# Reading a mixed surface: a small helical binder against CheD 1

How does a small protein hold a surface that is greasy in one place, positively charged in another, and lined elsewhere with loops whose backbone polar groups are exposed? That is the problem posed by the target, probable chemoreceptor glutamine deamidase CheD 1. Oily side chains want oily partners, lysines want acids, and exposed backbone wants hydrogen bonds. Every structure and every outcome described here is computed, not measured, so whether any of these designs really binds is unknown.

Target sequence: MGDVIVSISDFRVSNNVGDILVTYALGSCIAVAIYDPKVKVGGLLHYMLPDSSLDVDKAKTTPGMFADTGIPLLFKACYSLGAQKKSMIVKVAGGASILDDTNFFRIGQKNIMMARKMFWKNNVLINGEDTGSNCNRTVRLEIKTGKVFVKSSGGPLREL

Starting binder sequence: MTKEEAVRKVAKFIISLFKAAAPDVDEDDREGLRIMFIEEFDIAVFFVRQAFKRIGSSTITEEEFKEYLLQIKKKLSKDDDDDDDVEEI

In silico complex, binder last:
């Protein structure tokens, strides 16, 4: 009824309390969920790669694909709906080691590290983190409550 | 090898990983697992396409591809430097 699907390399923001922002099937990708409880504004980003320098042209057309371009856009979109940085609750999930046998890039690990770096350099705390391991994850953000839920295959729904 | 040959090798590898993982996951969750491996395939193909673009050739040797992957690995490892600028949020 209130599910708003967030696709890979994209983000959505909402101030509609009936909305649930959902992103599916995270492997090496990261979901960033942010929420300002004072104004009930939230956003959910699903980024694929850590650094836009990997493809500058792609970053121009699809900035949500990369952490370093997508995370700022997510926050700024929430600001346009009245959210404030100082009130933001931040939760991060994903970054599994799926292709670990190749071990070429460790994209999941690099995605986790880039999220942490982005927030650390911006003086923003990550209020909850469910990252790593070798599982898939589905992430839901309820705009009414700001609650973030994570479901891994084979496991129970968990509040993050 | 050609780009098609490289993509085919990646596809074969990803399929083998999915097949190894699928028995450990309940049947109800296997479609989610399949979609996740499609996502991982897209990530791998991104790097294959970048390698051919950078080298500027319709074919590359396995050694050239390996060298490219090592350069990207180094680039990704340098992002832990404290003096890197990041966009304000």
């Amino acid at each position: 009824m209130g599910d708003v699907i967030v696709s890979i390399s994209d983000f959505r923001v909402s101030n509609n309390v009936g909305d649930i922002l959902v992103t599916y099937a995270l492997g090496s990708c990261i979901a960033v969920a942010i929420y300002d409880p004072k104004v009930k504004v939230g956003g959910l980003l699903h980024y694929m790669l850590p650094d836009s320098s990997l493809d500058v042209d792609k970053a121009k057309t699809t900035p949500g694909m990369f952490a370093d371009t997508g995370i700022p856009l997510l926050f700024k979109a929430c600001y346009s709906l009245g959210a404030q940085k100082k009130s933001m609750i931040v939760k991060v999930a994903g970054g599994a080691s799926i292709l670990d046998d190749t071990n070429f890039f460790r994209i999941g690990q690099k995605n986790i590290m880039m999220a942490r770096k982005m927030f650390w350099k911006n003086n923003v705390l990550i209020n909850g983190e469910d990252t790593g391991s070798n599982c898939n994850r589905t992430v839901r953000l309820e705009i009414k409550t700001g609650k973030v839920f994570v479901k891994s295959s084979g496991g129970p729904l968990r509040e993050l | 090898m050609t780009k098609e040959e490289a993509v085919r090798k990646v596809a074969k590898f990803i399929i083998s990983l999915f097949k190894a993982a699928a028995p450990d996951v309940d049947e109800d969750d296997r479609e989610g697992l399949r979609i996740m491996f499609i996502e991982e395939f897209d990530i791998a193909v991104f790097f294959v396409r970048q390698a051919f673009k950078r080298i500027g050739s319709s074919t590359i040797t396995e050694e050239e591809f390996k060298e490219y992957l090592l350069q990207i690995k180094k680039k990704l490892s340098k992002d832990d430097d404290d003096d890197d600028d990041v966009e304000e949020i």

In the starting model, the binder's helix 2 runs along the target's loops at A25 to C29 and at I98 and L99, helix 3 lies near F105, and the C-terminal tail reaches K76, K117 and N122. Each round below is compared with the parent sequence, the best design up to that point.

## Helix 2, helix 3 and the tail

What happens when E40->D in the middle of helix 2 is combined with D79->E in the loop after helix 3?

Prediction: The effect is strongly negative, and the parent sequence stays. E40's side chain hydrogen-bonds to the target's S28, both side chain and backbone, and lies against I98 and L99. D79 offers a backbone hydrogen bond to K117. With both mutations, the model finds no dependable placement for the binder. Aspartate keeps the charge but is shorter, so it may not reach S28; the pairing leaves D79->E's share unknown.

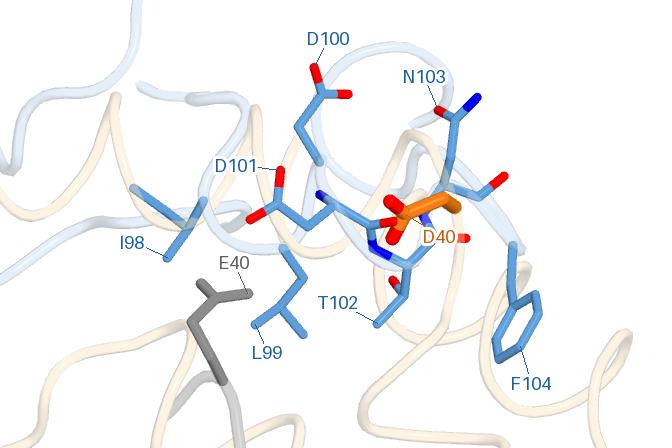
Close-up of E40->D, laid onto the earlier design's pose, with target residues including I98, L99 and N103; old side chain gray, new one orange, target residues blue. In every panel, a dashed line is a polar contact in that particular model; the text counts only contacts that most of the models share.

How does the design respond to L76->A in helix 3 together with V86->I in the tail?

Prediction: This pair is predicted to improve binding, and it becomes the parent sequence. A76 keeps contact with the target's K110 but gives up P50 and F105, while I86 stays against K117 and K121 and leaves M118. Elsewhere, D29 gains a backbone hydrogen bond to S153 and M36 reaches A25, though E39 loses its bond to the backbone of G27. These mixed changes don't clearly explain the gain, nor show which mutation brings it.

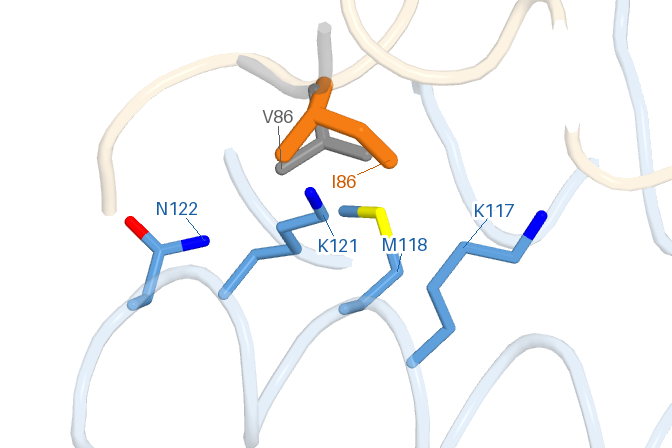
Close-up of V86->I with the target's K117, M118, K121 and N122.

## Along helix 2, from its first turn to its center

Can D29->L, near the start of helix 2, work alongside D42->E, farther along the same helix?

Prediction: The pair is computed to be unfavorable, so neither mutation is kept. D29 forms a salt bridge with the target's K151, a backbone hydrogen bond to S153 and a side-chain bond to the backbone of G154. L29 keeps only its contact with S153. Residue 42 touches the target lightly in both versions. The likely reason is that leucine cannot answer a lysine's charge.

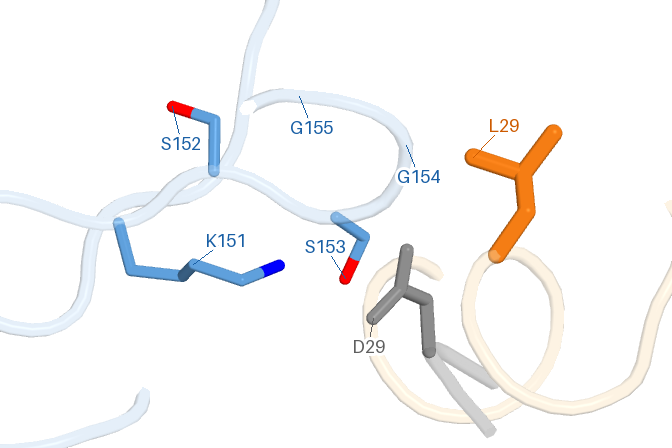
Close-up of D29->L with the target's K151, S152, S153, G154 and G155.

What if I14->V in helix 1 is joined to E40->D in helix 2?

Prediction: Binding is predicted to be much worse, and the parent sequence is unchanged. I14 sits against the target's L99, and E40 again bonds to S28 while touching I98. The new model places neither residue reliably. Valine is slightly smaller than isoleucine, but the shorter acid at 40 is also present, so the blame cannot be divided.

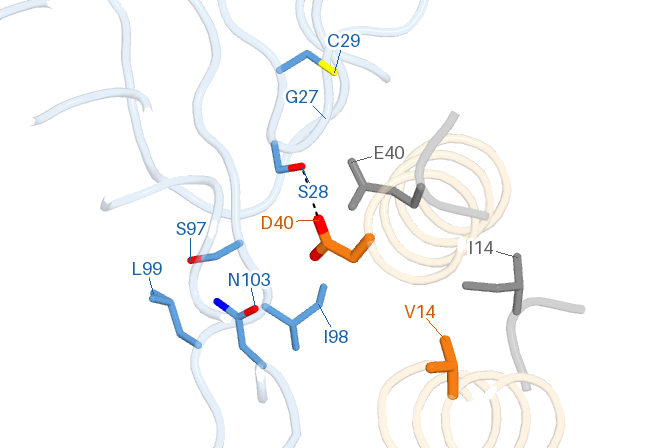
Close-up of E40->D and I14->V with target residues including S28, I98 and L99.

Does more aromatic bulk help, with I14->F in helix 1 and D29->Y in helix 2?

Prediction: The combination is predicted to impair binding severely and is dropped. The parent has I14 against L99 and D29 bound to K151, S153 and G154; the variant has no trustworthy pose in which to look for replacements. As with leucine at 29, tyrosine removes the negative charge facing K151, a plausible cost, though I14->F may contribute.

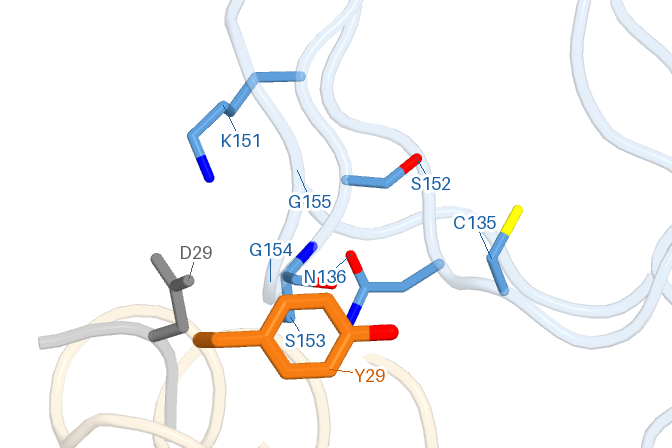
Close-up of D29->Y, laid onto the earlier design's pose, with target residues including N136, K151, S153 and G154.

Is the charge at position 40 needed, if E40->Q is made with L69->E in helix 3?

Prediction: The predicted effect is negative by a wide margin, and the parent sequence remains. E40 holds S28 through hydrogen bonds, while L69 only grazes the target's N103. Neither mutated residue can be placed with confidence. Glutamine matches glutamate in size but lacks its charge, so the charge may matter; the new acid at 69 keeps that from being certain.

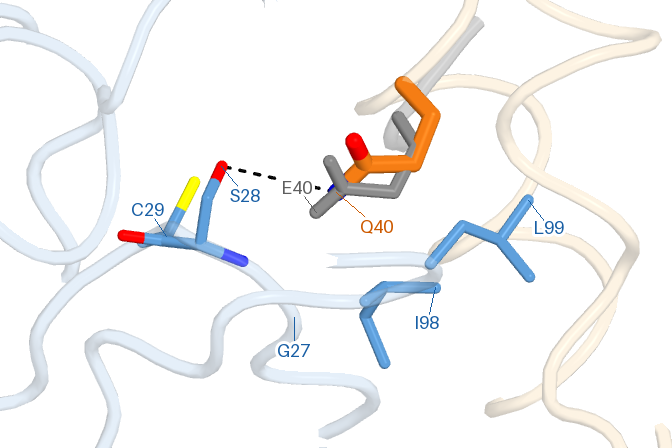
Close-up of E40->Q with the target's G27, S28, C29, I98 and L99.

What becomes of the interface with E40->D in helix 2 and E87->T in the tail?

Prediction: This round is computed to be highly unfavorable, and both mutations are left behind. Besides E40's bonds to S28, the parent has E87 in a salt bridge with the target's K76, touching P72 and hydrogen-bonding to N122 through its backbone. The variant yields no reliable arrangement. Threonine has no charge to offer K76, a likely loss, but it cannot be separated from the change at 40.

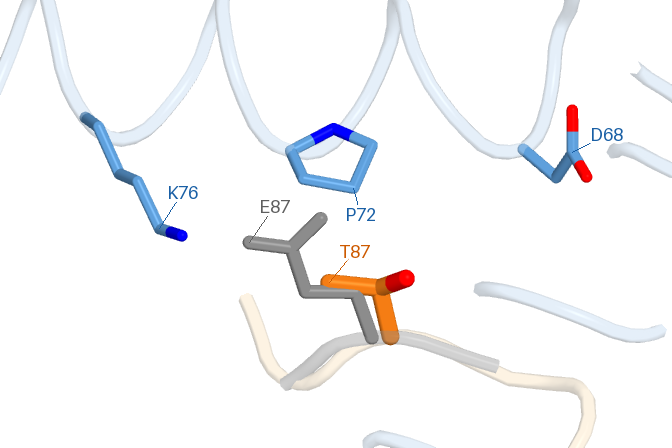
Close-up of E87->T with the target's D68, P72 and K76.

Can helix 2 take E39->P and F47->L together?

Prediction: The design is predicted to bind far worse, and the parent sequence carries on. E39 touches the target's I8 and hydrogen-bonds to H46; F47 lies among L49, L54, F105 and I107. After the mutations, the predicted pose cannot be trusted. Proline fits poorly inside a helix, which probably hurts here, though the smaller leucine at 47 may add to the damage.

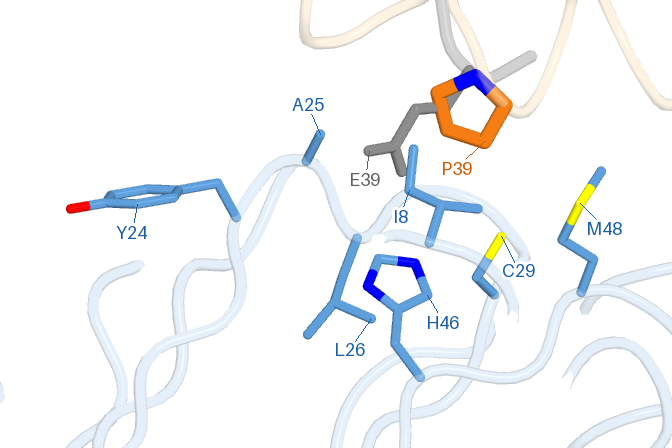
Close-up of E39->P with target residues including I8, A25, H46 and M48.

## Helix 2 facing helix 3

What does L33->P in helix 2 do when paired with I72->T in helix 3?

Prediction: Together they are predicted to impair binding, and the parent sequence is retained. I72 leaves the target's L54 and F105, with T72 only brushing K110. P33 trades light touches on N136 and S153 for one on A25. D29 also loses its bonds to K151, S153 and G154, while I35 gains contact with Y24. Proline one turn from D29 may disturb that end of the helix, but the effects of the two mutations are not isolated.

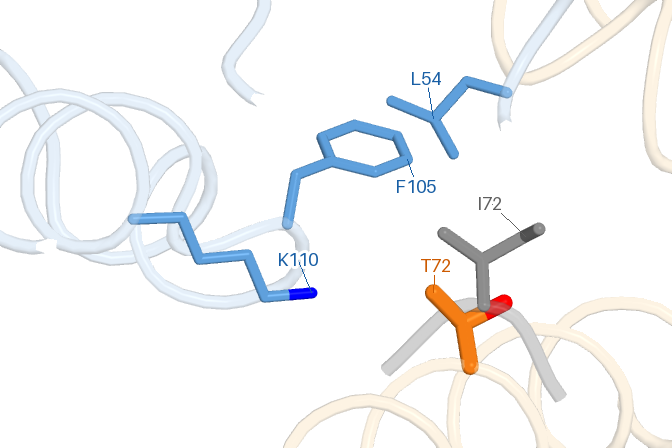
Close-up of I72->T with the target's L54, F105 and K110.

Is there room for a side chain at G32->D, in the first half of helix 2?

Prediction: The change is computed to be favorable, and D32 joins the parent sequence. G32 lightly touches the target's A25, N136 and S153; D32 does the same and also reaches T138. Elsewhere, F47 gains contact with F104. Since the mutation stands alone, the gain belongs to it. An acid may suit these polar neighbors better than glycine's bare hydrogen, although the contacts are slight.

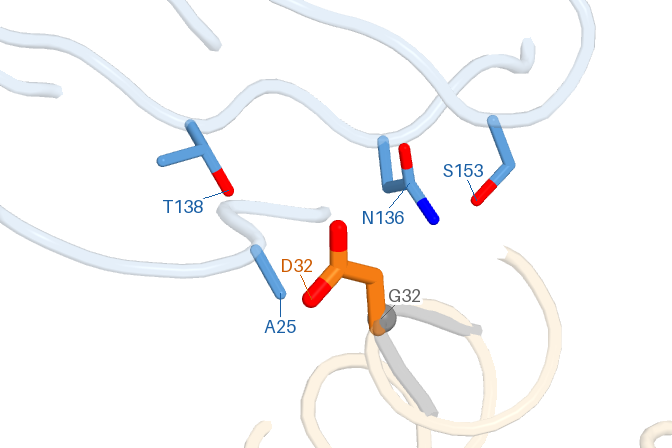
Close-up of G32->D with the target's A25, N136, T138 and S153.

Can the two acids be replaced, with D29->N in helix 2 and E87->R in the tail?

Prediction: The predicted effect is negative, so both acids stay. N29 keeps a hydrogen bond to the target's K151 but loses the salt bridge and the contacts with S153 and G154. R87 touches T69 and P72 and retains its backbone bond to N122, yet gives up the salt bridge with K76. M36 gains L26. The simplest inference is that removing negative charge opposite lysines costs binding, with the two shares unresolved.

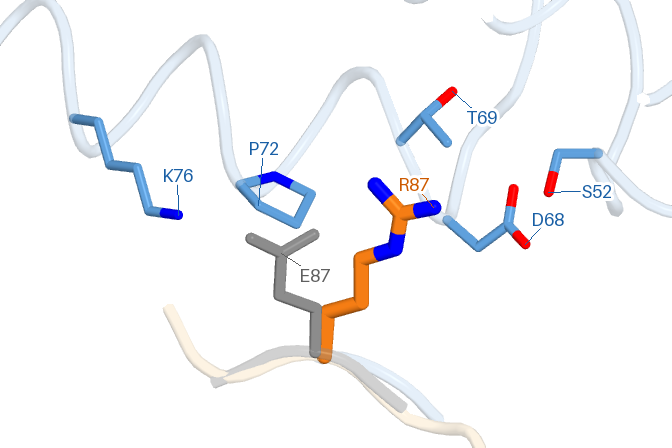
Close-up of E87->R with target residues including D68, T69, P72 and K76.

How does E39->Q in helix 2 combine with K73->N in helix 3?

Prediction: The pair is predicted to bind better and becomes the parent sequence. Q39 stays against the target's I8 but exchanges the bond to H46 for a side-chain bond to the backbone of A25. K73 sat near R106, another positive charge; N73 instead touches F105 and hydrogen-bonds to K110. Relief of that repulsion is a reasonable explanation, though Q39 may share the credit. Some contacts are lost, including those of F47 with F104 and Q50 with D55.

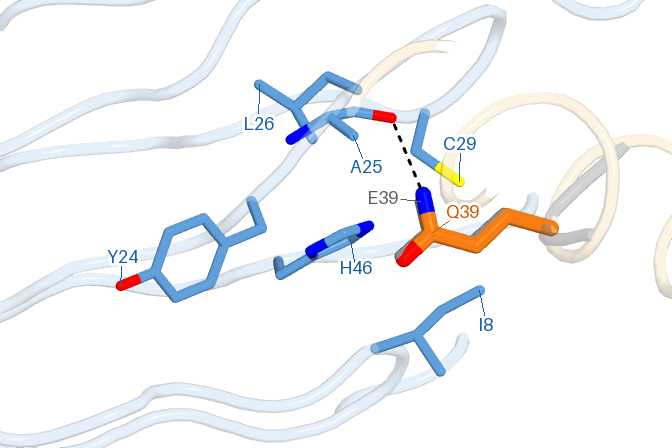
Close-up of E39->Q with target residues including I8, A25, L26 and H46.

## The tail, the oily center and the connecting loop

Does E88->P matter in the C-terminal tail?

Prediction: No clear change is computed, so the parent sequence is kept. Both E88 and P88 lightly touch the target's P72, K76 and N122. Elsewhere, Q50 regains D55 and Q39 gains a bond to the backbone of Y24, while the binder's V25 loses S153. The side chain at 88 seems to contribute little.

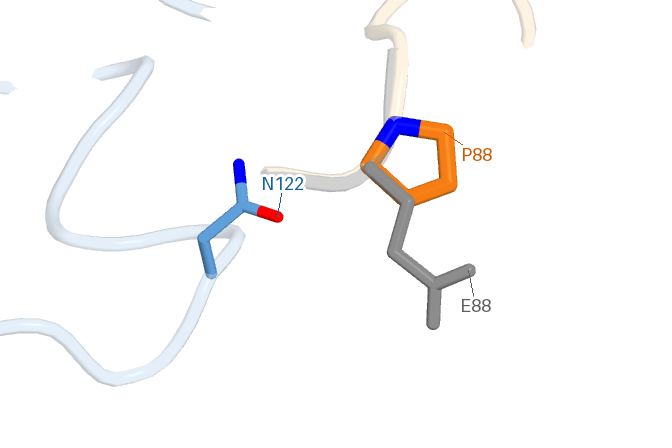
Close-up of E88->P with the target's N122.

Would a hydroxyl help at F46->Y, in the second half of helix 2?

Prediction: The mutation is computed to be unfavorable, and F46 remains. Y46 gains a hydrogen bond to the target's D55 and contact with M65, but loses L54. Nearby, F47 also loses L54 and I43 loses I107, while D79 gains a backbone bond to K117. The polar hydroxyl may cost more in this oily patch than its new bond returns.

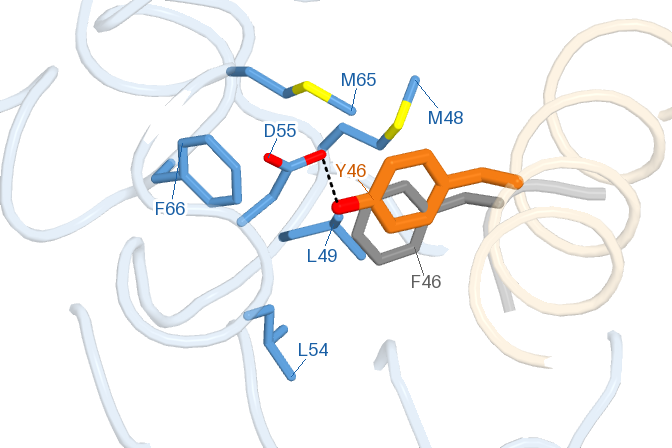
Close-up of F46->Y with target residues including L49, L54, D55 and M65.

What do D28->E, at the start of helix 2, and D80->Y, in the loop after helix 3, do together?

Prediction: Binding is predicted to be about as good as before, and the parent sequence stands. Residue 28 has no lasting contact in either version. D80 has none either, but Y80 reaches the target's M113 and K117 and adds a backbone bond to K117. E87 regains its backbone bond to N122, while I72 loses F105. New contacts here do not translate into a clear gain.

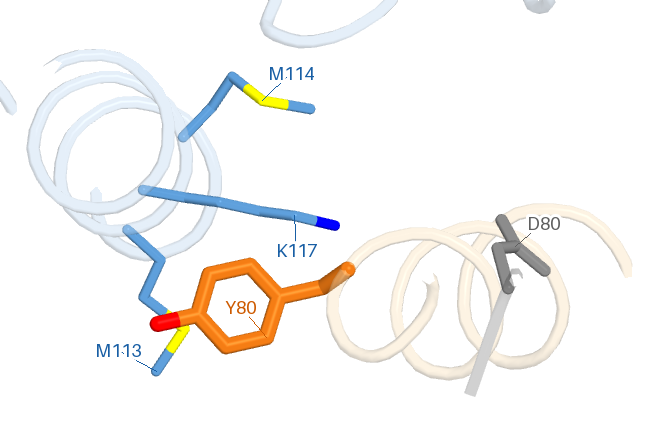
Close-up of D80->Y, with the old binder laid onto the new pose and the target's M113, M114 and K117.

And D80->Y on its own, in that same loop?

Prediction: The effect is again close to neutral, and D80 is retained. Y80 forms a backbone hydrogen bond to the target's K117, and I89 gains one to Y79. Because the backbone makes the bond at 80, the tyrosine side chain itself probably adds little.

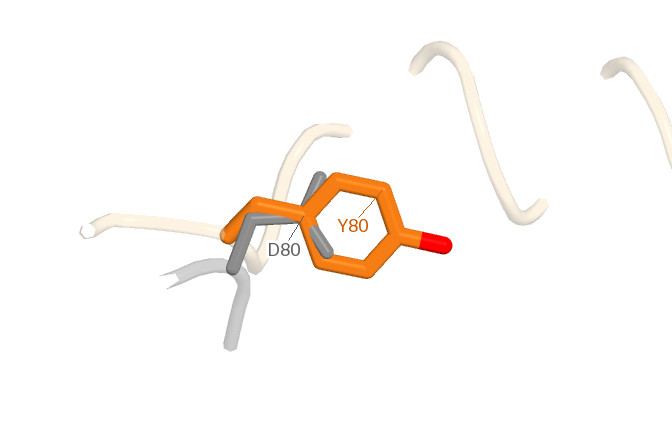
Close-up of D80->Y, with no target residue near enough to be drawn.

## Helix 2 over the loops

Can aromatic residues serve at D32->Y in helix 2 and F65->Y in helix 3?

Prediction: The pair is computed to be neither better nor worse to any clear degree, so the parent sequence continues. Y32 settles against the target's Y24, whereas D32 lightly touched that residue along with A25, N136, T138 and S153. Y65 loses F65's faint contact with N103 and F104. The new aromatic contact may roughly offset the lost polar touches.

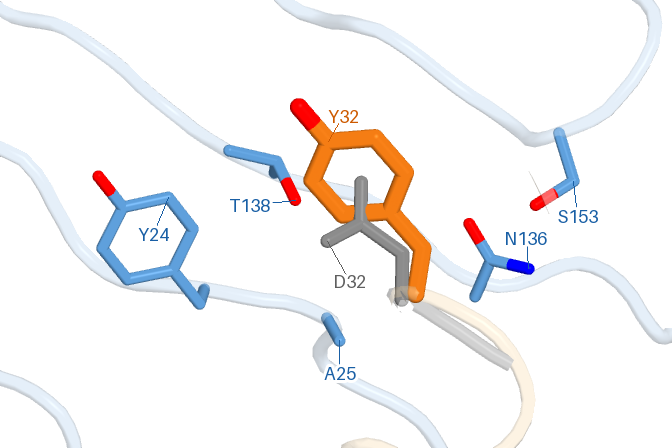
Close-up of D32->Y with the target's Y24, A25, N136, T138 and S153.

What follows from Q39->K in helix 2 with S57->K in a loop?

Prediction: The two are predicted to impair binding, and the parent sequence is kept. K39 still touches the target's I8 and A25 but loses Q39's hydrogen bond to the backbone of A25. Residue 57 has no lasting contact before or after, and I43 loses I107. The missing hydrogen bond is a likely reason, though S57->K cannot be ruled out.

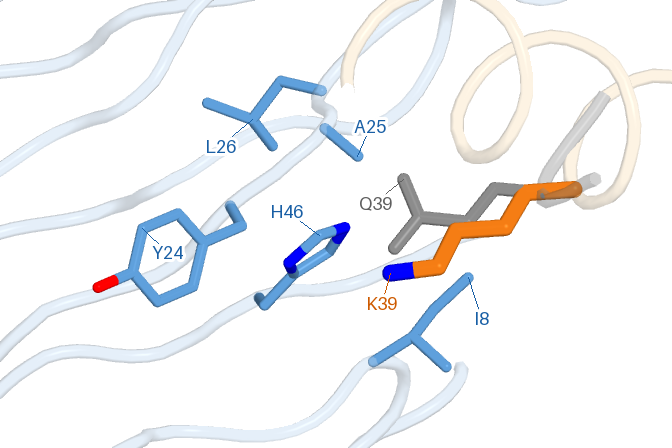
Close-up of Q39->K with target residues including I8, A25, L26 and H46.

## The design that remains

The best design overall carries L76->A, V86->I, G32->D, E39->Q and K73->N. It is predicted to bind far better than the starting design, with a confidently modelled interface.

Final binder sequence: MTKEEAVRKVAKFIISLFKAAAPDVDEDDREDLRIMFIQEFDIAVFFVRQAFKRIGSSTITEEEFKEYLLQINKKASKDDDDDDDIEEI

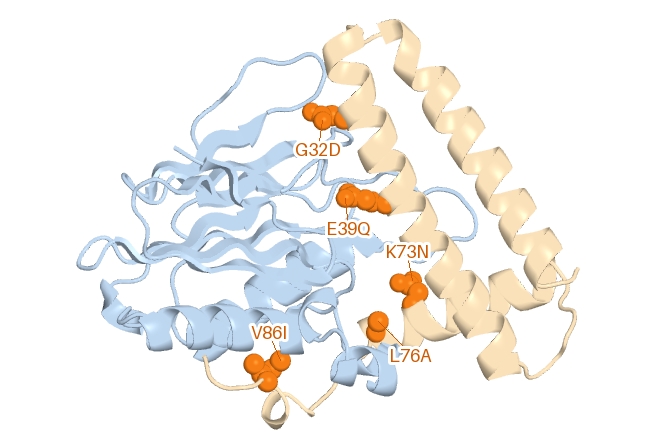
The whole final complex, target pale blue and binder pale orange, with side chains that differ from the start as orange spheres.

## What this target wants from a binder

Helix 2 carries most of the predicted interface. At 40 the predictions favor glutamate, which bonds to the target's S28; the shorter aspartate and uncharged glutamine both fare much worse, though always beside another mutation. At 29 they favor aspartate facing K151, since leucine, tyrosine and asparagine all accompany losses. At 39, glutamine appears to suit the backbone of A25 better than lysine, and proline is best avoided. Aspartate at 32 is favored over glycine, while tyrosine there looks equally acceptable.

The oily center near L49 and L54 favors phenylalanine at 46, where tyrosine alone is worse. Phenylalanine at 47 and isoleucine at 14 and 72 also look worth keeping, but their replacements were never isolated.

On helix 3, asparagine at 73 is a sensible choice beside R106 and K110, and alanine at 76 is tolerated within a favorable pair. In the tail, glutamate at 87 matches K76; threonine and arginine both lose that match, each in a mixed round. Positions 80 and 88 appear forgiving. Overall, the predictions favor acids opposite lysines, oily side chains over oily patches, and hydrogen-bonding side chains beside exposed loop backbone.